# Side-chain chemistry at a nanobody interface with a TnsA domain protein

The target is a TnsA endonuclease N-terminal domain-containing protein from Hyphomicrobiales, and the sequence used may represent just one of its domains. The site is a helical surface with neighboring loops, where hydrophobic and charged side chains lie close together. Every structure and binding outcome here is a computational prediction, not an experimental measurement.

Target sequence: MVTGHGEHVPDFWMRDTDGVSWLLDAPDRKLSCNPEVLLDAALAEGRRYRLVDSSEIYDGFRLRNAKDLLRYSGHNASLGDRVRLLSALEEHGSLPFADCLRAIHETQPVAALASLILHGFVEVELDDGLIGPETMVRRIRA

Starting nanobody (VHH): DVQLVESGGGLVQPGGSLRLSCAASESSFSLRHMAWYRQGPGEQRELVAVIFASRSTEYADSVKGRFTISRDNAKNMVYLLMSNLRPEDTAVYYCNRVDGGPWGQGTQVTVSS

Modelled complex:
């Protein structure tokens, strides 16, 4: 994208579950302009801009986890599976990812849980490691 | 034995509204997650809406924004307010606990032009 300080090439890009394209910069990147200028330039191209936290970049976990989850953006978890998971999370507060998969009986467990994360029913930490069996899952409070 | 008595069904035109009621005889009703299910002709019974003991709610995508589940723990009642009804909402509606139990007779909802 082009700004008043010349052409800016973002460090990464991604597409969210709503089809919105994001342009991303690492937090330690030396910017020639205010991030707001980069936001405006991205919007002019029909995209969004964000300055990514350094822990996300050096570990690679947040963007990699987001990409892995987005593979399931077209999947719909059944209401029965969602309710079973949310009921368990109300009882326990949070559960390991592996235990959450056991609540999914009607659809493909990994796809369903990923879909529930993407649609904002439950959340996981994205920065501390790759999503795995021990990753803690909790309900997003409405 | 747990008894569940559904009422409030009827014939309604598309776009109309109905309010279903469910009377439960459960002694620990306030601790239960309660739900409405429906079964259309030749179809499997499907979960429609859930209200948790915490009063948080979940809906099937096909009814979200049109249906509202609520509860009255003092009266052991669950309600389903149905708005903007469509022909595909035609079914026998049942209430039950989320974790299962005996089924009541249900209440027929028919949406017909």
């Amino acid at each position: 994208m082009v700004t008043g300080h010349g052409e800016h090439v973002p460090d990464f890009w991604m597409r969210d579950t709503d089809g919105v394209s994001w342009l991303l910069d690492a937090p330690d990147r030396k910017l020639s302009c205010n991030p707001e200028v980069l936001l405006d330039a991205a919007l002019a191209e029909g995209r969004r801009y964000r300055l990514v936290d350094s822990s996300e970049i050096y570990d690679g976990f947040r963007l990699r986890n987001a990409k892995d989850l987005l593979r399931y953006s077209g999947h719909n978890a059944s209401l029965g599976d969602r309710v079973r998971l949310l009921s368990a999370l109300e009882e326990h507060g949070s559960l390991p990812f592996a235990d959450c998969l056991r609540a999914i009986h009607e659809t493909q467990p990994v796809a369903a849980l990923a879909s529930l994360i993407l649609h904002g029913f439950v959340e996981v930490e994205l920065d501390d490691g790759l999503i795995g069996p021990e990753t803690m899952v909790r309900r997003i409070r409405a | 034995d747990v008894q569940l008595v559904e009422s409030g069904g009827g014939l309604v035109q598309p776009g109309g509204s109905l309010r279903l009621s469910c009377a439960a005889s459960e002694s620990s009703f306030s601790l239960r997650h309660m739900a409405w299910y429906r079964q259309g002709p030749g179809e499997q019974r499907e979960l429609v809406a859930v209200i948790f003991a915490s009063r948080s709610t979940e809906y099937a995508d096909s009814v979200k924004g049109r249906f509202t589940i609520s509860r009255d723990n003092a009266k052991n009642m669950v309600y389903l307010l149905m708005s903007n009804l469509r022909p595909e909402d035609t079914a026998v509606y049942y209430c039950n606990r989320v974790d299962g139990g005996p089924w009541g007779q249900g209440t027929q909802v028919t949406v017909s032009s």

Residues are numbered sequentially along each chain, without an antibody numbering scheme. At the outset, the binder's CDR1 residue His33 hydrogen-bonds to target Ser87. Framework Leu47 rests on target Leu79, while Val50 in CDR2 and Val98 in CDR3 both meet target Val83. CDR2 supplies the remaining contacts, reaching the target's Arg82, Val83, Leu86, Ser87, Glu90 and Arg139.

Each step mutates the current lead, meaning the best design so far, and is judged against it. Mutations carry forward only when the variant becomes the lead.

## The polar contacts of CDR2

The first step pairs S54F with Y59T in CDR2 and scores far below the starting design. Binder Ser54 donates a hydrogen bond to target Glu90, which phenylalanine's side chain cannot do, and binder Tyr59 bonds to target Arg82 through its backbone. The variant has no reliable pose, so neither mutation can be singled out.

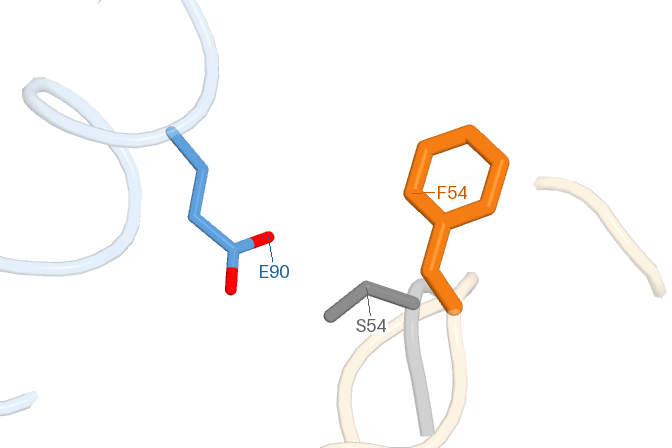
S54F near target Glu90, with the variant laid onto the earlier design's pose and the old side chain in gray, the new in orange and target residues in blue. Dashes in these pictures mark polar contacts in a single prediction; some don't hold up in repeat predictions, and the text doesn't count them.

The combination of S56D, Y59K and V98G is also strongly disfavored by the calculation. It alters the binder's partners for target Arg139, Arg82 and Val83, respectively. Glycine removes a hydrophobic side chain and lysine brings positive charge near an arginine, but with no dependable model of the complex these remain only possible causes.

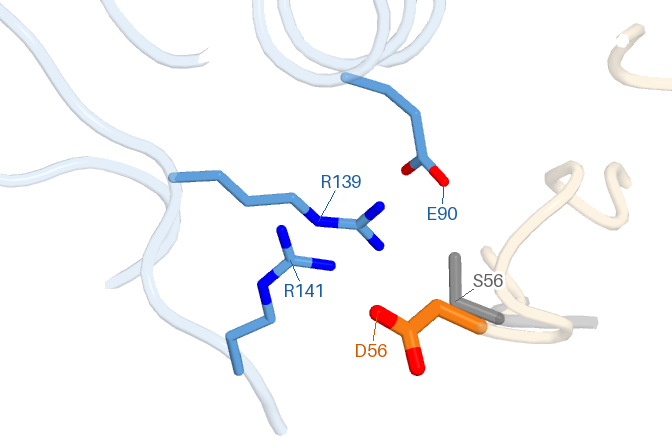
S56D with target Glu90, Arg139 and Arg141.

## CDR3 and the helical surface

V98F, in CDR3, scores above the starting design and becomes the current lead. Where valine reaches only target Val83, the phenyl ring covers Gly80, Val83 and Arg84, and neighboring binder Asp99 gains a salt bridge to that arginine. Glycine's lack of a side chain probably leaves room for a broad, flat ring to lie against the helix.

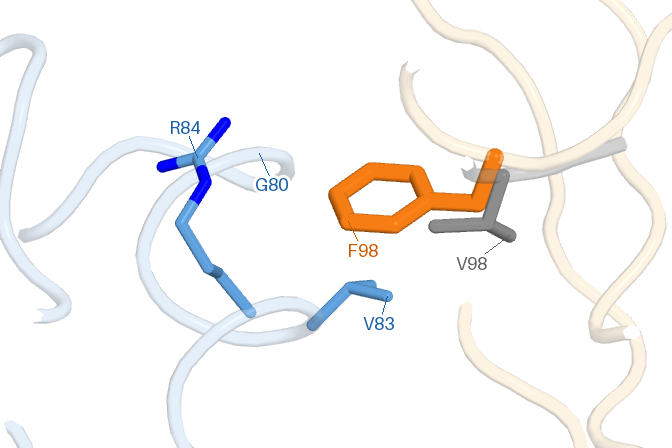
V98F beside target Gly80, Val83 and Arg84.

Changing the same position again, F98L scores below the current lead. Leucine retains only target Val83, and the bridge from binder Asp99 to target Arg84 disappears. An added hydrogen bond from binder Ser56 to target Glu90 does not make up the difference. Hydrophobicity alone seems insufficient without the ring's reach.

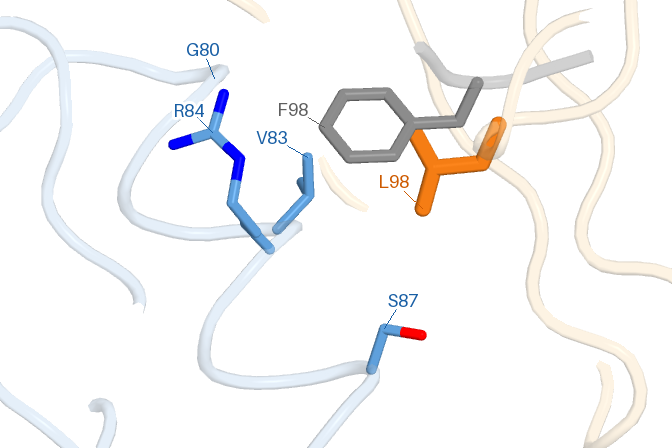
F98L with target Gly80, Val83, Arg84 and Ser87.

F52V in CDR2, together with F98Y, is heavily disfavored, and the nanobody cannot be placed with confidence. In the lead, binder Phe52 spans target Val83, Leu86, Ser87 and Glu90, a stretch that valine is probably too short to cover. Tyrosine keeps the ring at 98 but adds a hydroxyl that may be hard to accommodate. Either could be responsible.

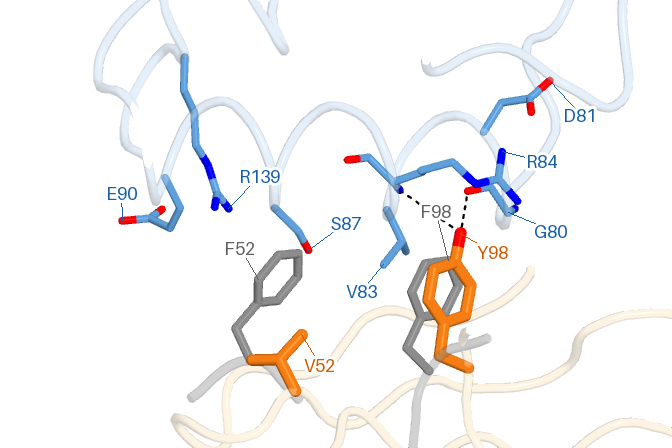
F98Y and F52V along the target surface that includes Gly80, Val83, Arg84, Ser87 and Glu90.

## Around target Ser87 and Val83

With H33Y in CDR1 and Y59M in CDR2, the design scores below the current lead. Tyrosine at 33 leans against target Ser87 without histidine's hydrogen bond, and binder Phe52 loses contact with target Glu90. Methionine preserves the backbone bond to target Arg82. This points toward position 33, although the mutations are not tested separately.

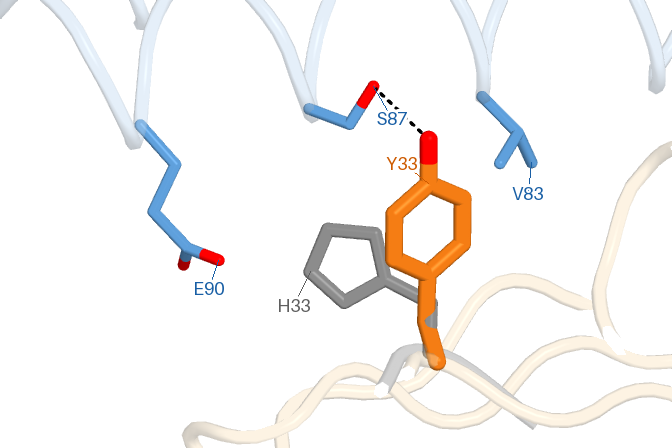
H33Y near target Val83, Ser87 and Glu90.

H33N, F52L and D99E together are favored by the calculation, and all three pass into the current lead. The binder's Asn33 keeps the hydrogen bond to target Ser87. Its Leu52 only grazes target Val83, Ser87, Glu90 and Arg139, with light packing on Glu90 persisting in the lead. Its Glu99 maintains the bridge to target Arg84, though it approaches the similarly charged target Glu106. These contacts do not explain the gain, and no single mutation can be credited.

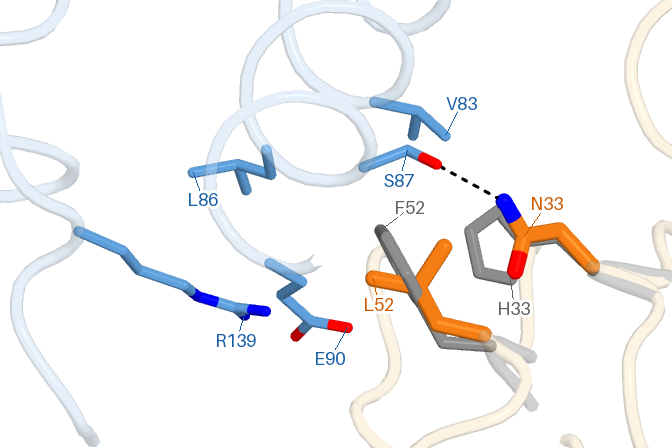
F52L and H33N with target Val83, Leu86, Ser87, Glu90 and Arg139.

V50I adds just one methylene group to CDR2, yet scores far below the current lead. Isoleucine keeps valine's contact with target Val83 and also reaches Leu79. The extra contact offers no obvious reason for the drop, though a space already filled by valine may be too tight for anything larger.

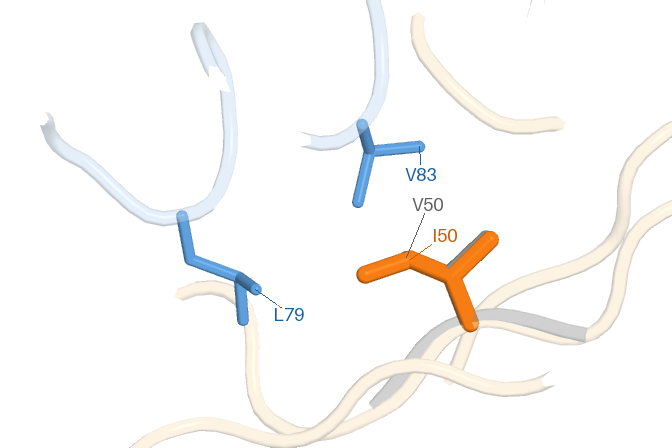
V50I against target Leu79 and Val83.

## Between target Glu90 and the Arg139 loop

Three CDR2 mutations, S54E, S56G and Y59P, are together strongly disfavored. Glutamate at 54 replaces a hydrogen bond to target Glu90 with a nearby negative charge, and glycine at 56 gives up the bond to target Arg139. Even proline preserves the backbone bond from 59 to target Arg82, so repulsion and the lost polar contacts are plausible causes.

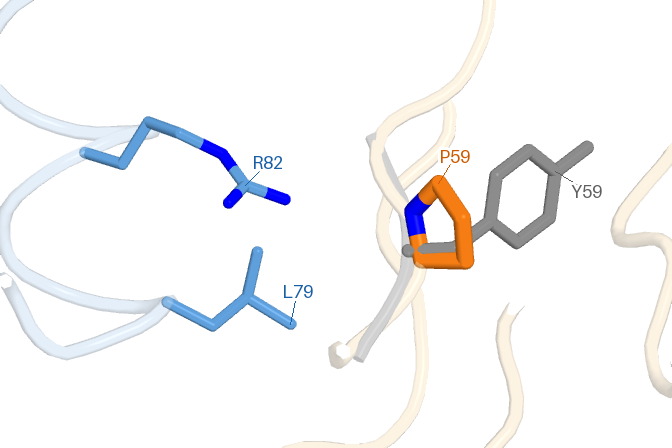
Y59P beside target Leu79 and Arg82.

F29E in CDR1, with S56R in CDR2, scores above the current lead, and both are carried forward. Position 29 makes no lasting target contact before or after. At 56, arginine trades serine's bond to target Arg139 for packing on target Leu86 and a hydrogen bond to the backbone of target Ile140. Its long chain and donor-rich tip seem to outweigh both the nearby charge of Arg139 and the loss of that residue's salt bridge with binder Glu58. An indirect contribution from F29E remains possible.

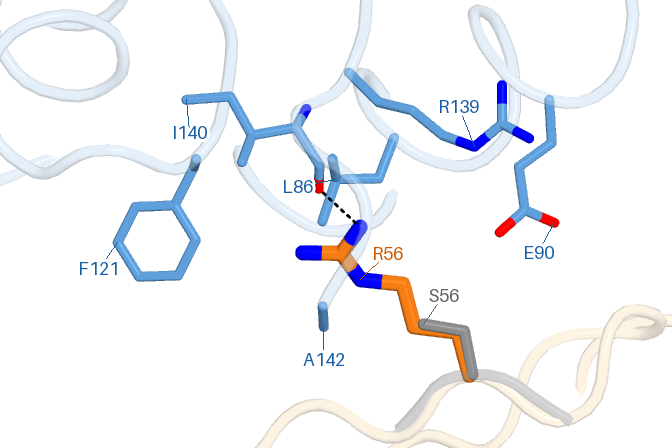
S56R among target Leu86, Glu90, Phe121, Arg139, Ile140 and Ala142.

## The two flanks of the helix

Restoring the original CDR3 valine with F98V puts the design far below the current lead. Contact shrinks from target Gly80, Val83 and Arg84 to Val83 alone. Binder Glu99 leaves both target Arg84 and Glu106, and binder Arg56 loses its bond to target Ile140, although binder Leu52 gains contact with target Leu86. The ring therefore appears to help position the whole nanobody.

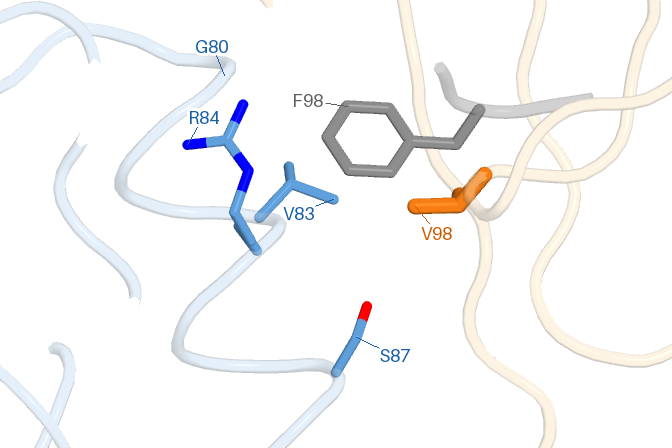
F98V with target Gly80, Val83, Arg84 and Ser87.

S54R, R56L and E99K in combination are strongly disfavored by the calculation. Binder Arg54 forms a salt bridge and a backbone hydrogen bond with target Glu90, and binder Leu52 gains packing on target Ser87. However, leucine at 56 merely brushes target Leu86 and Arg139 and loses the Ile140 bond, while lysine at 99 abandons target Arg84. Those losses probably outweigh the new charge pair.

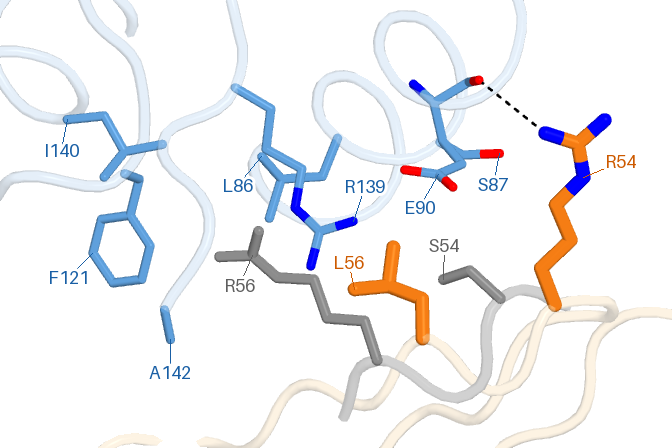
R56L and S54R near target Leu86, Ser87, Glu90, Arg139 and Ile140.

L52Q with S54Q likewise scores far below the current lead. Glutamine at 52 exchanges packing on target Glu90 for a hydrogen bond to target Ser87, while glutamine at 54 fails to keep serine's bond to Glu90. Binder Arg56 leaves target Leu86 and Ile140 and nears the positive charge of target Arg141. Binder Glu58 recovers its bridge to target Arg139, but CDR2 appears less well seated overall.

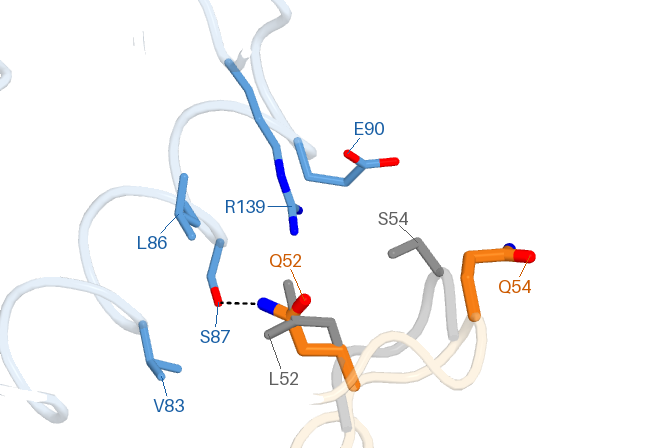
L52Q and S54Q with target Val83, Leu86, Ser87, Glu90 and Arg139.

N33H, F98I and E99G together are disfavored by a wide margin and yield no trustworthy pose. Histidine at 33 bonds to target Ser87 in earlier leads, so suspicion falls more on CDR3. There the variant removes both the ring that covers target Gly80, Val83 and Arg84 and the carboxylate that pairs with Arg84.

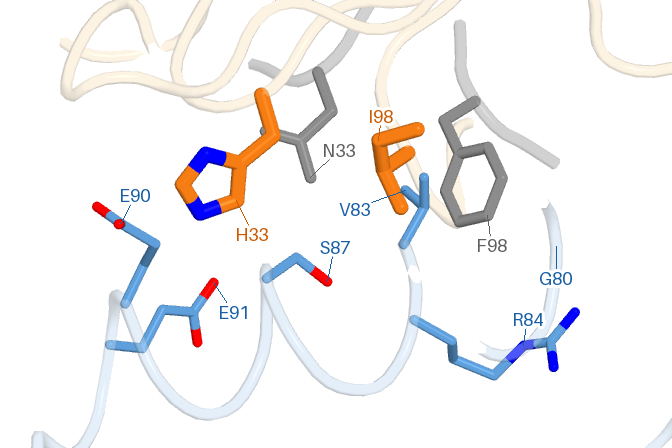
F98I and N33H near target Gly80, Val83, Arg84, Ser87 and Glu90.

## CDR2 and the periphery

A step combining L52P, S54K and R56Y scores far below the current lead, again without a settled binding geometry. It replaces both binder residues that meet target Glu90, along with the arginine that reaches target Leu86 and Ile140. Proline may also distort CDR2, but the individual effects cannot be separated.

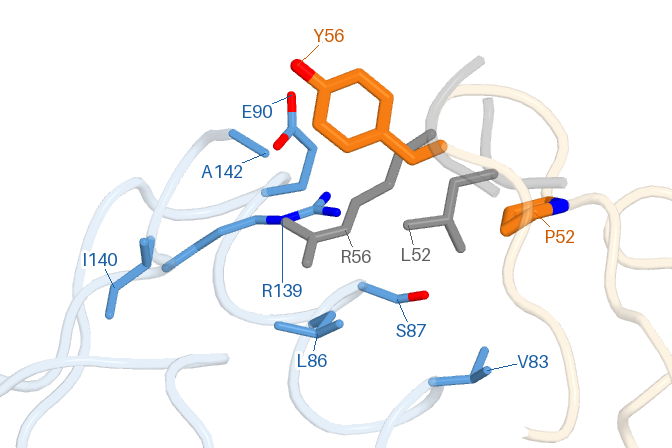
R56Y and L52P with target Leu86, Ser87, Glu90, Arg139 and Ile140.

Y59V, paired with G101E in CDR3, scores about level with the current lead, which is retained. Valine keeps the backbone hydrogen bond to target Arg82, as methionine and proline do, suggesting that this bond needs no particular side chain. Neither residue at binder position 101 holds a steady contact with the target.

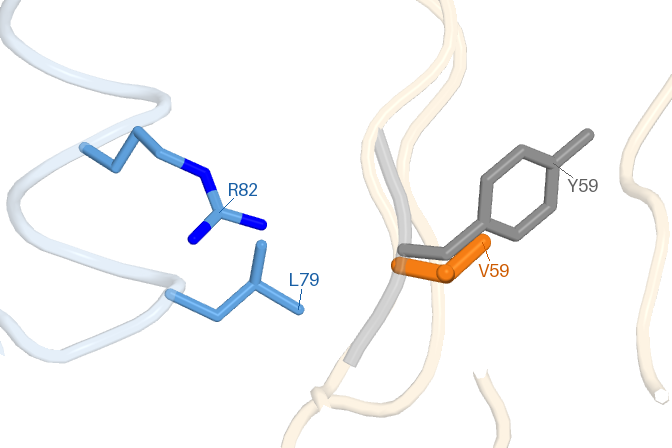
Y59V beside target Leu79 and Arg82.

The set S54I, R56I and E99Y is strongly disfavored by the calculation. The isoleucine side chains cannot reproduce the hydrogen bonds to target Glu90 and Ile140, and tyrosine lacks the charge that pairs with target Arg84. Losing these polar anchors could explain the result, although no convincing pose is available to confirm it.

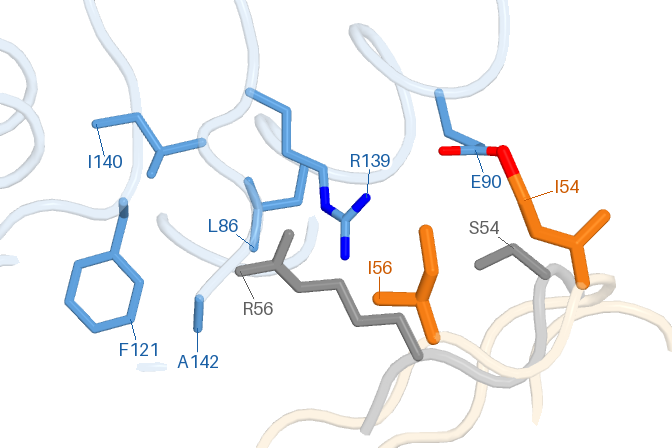
R56I and S54I near target Leu86, Glu90, Phe121, Arg139 and Ile140.

On its own, G101E is neither appreciably favored nor disfavored, and the lead stays in place. Like glycine, the glutamate has no persistent partner on the target. This suggests that Y59V is also roughly neutral in the earlier pairing.

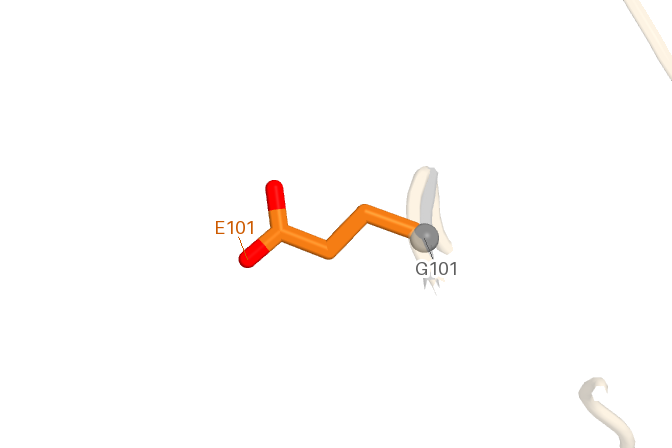
G101E, with no target residue close enough to be drawn.

## The resulting interface

The best design overall carries F29E, H33N, F52L, S56R, V98F and D99E. It scores far above the starting nanobody, and its interface is predicted with confidence.

Final sequence: DVQLVESGGGLVQPGGSLRLSCAASESSESLRNMAWYRQGPGEQRELVAVILASRRTEYADSVKGRFTISRDNAKNMVYLLMSNLRPEDTAVYYCNRFEGGPWGQGTQVTVSS

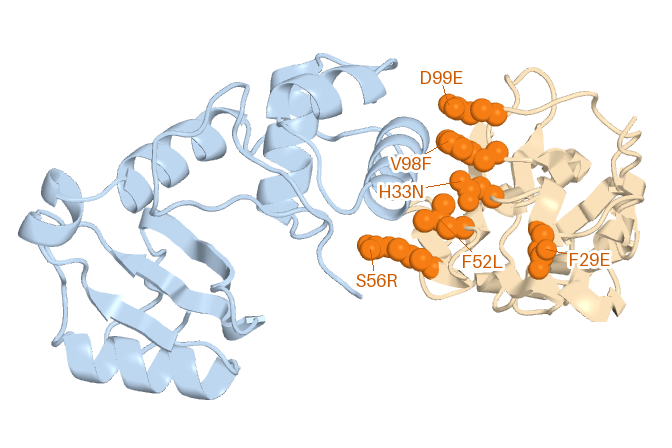
The whole final complex, with the target in pale blue, the binder in pale orange and side chains that differ from the start as orange spheres.

The predictions favor a hydrophobic center on target Leu79 and Val83, supplied by binder Leu47, Val50 and Phe98. The clearest evidence comes from single mutations: phenylalanine at 98 is preferred to leucine or valine, apparently because it also covers target Gly80 and Arg84, and valine at 50 is much preferred to isoleucine.

Around this center, the favored designs pair binder Glu58 with target Arg82 and an acidic residue at 99 with target Arg84. They offer target Ser87 a compact hydrogen-bonding partner such as binder Asn33, and meet target Glu90 with binder Leu52 and Ser54. Binder Arg56 spans target Leu86 and the backbone of Ile140. Support for these choices is less direct, since they are changed only in combinations or, for Glu58, never changed. Position 59 contributes through its backbone and tolerates valine, while 101 tolerates glutamate.

On the same predictions, a design should avoid losing the ring at 98, enlarging Val50, placing negative charge against target Glu90, or stripping out the polar side chains at 54, 56 and 99. Every variant that replaces Ser54 scores far below its lead, though always in the company of other mutations.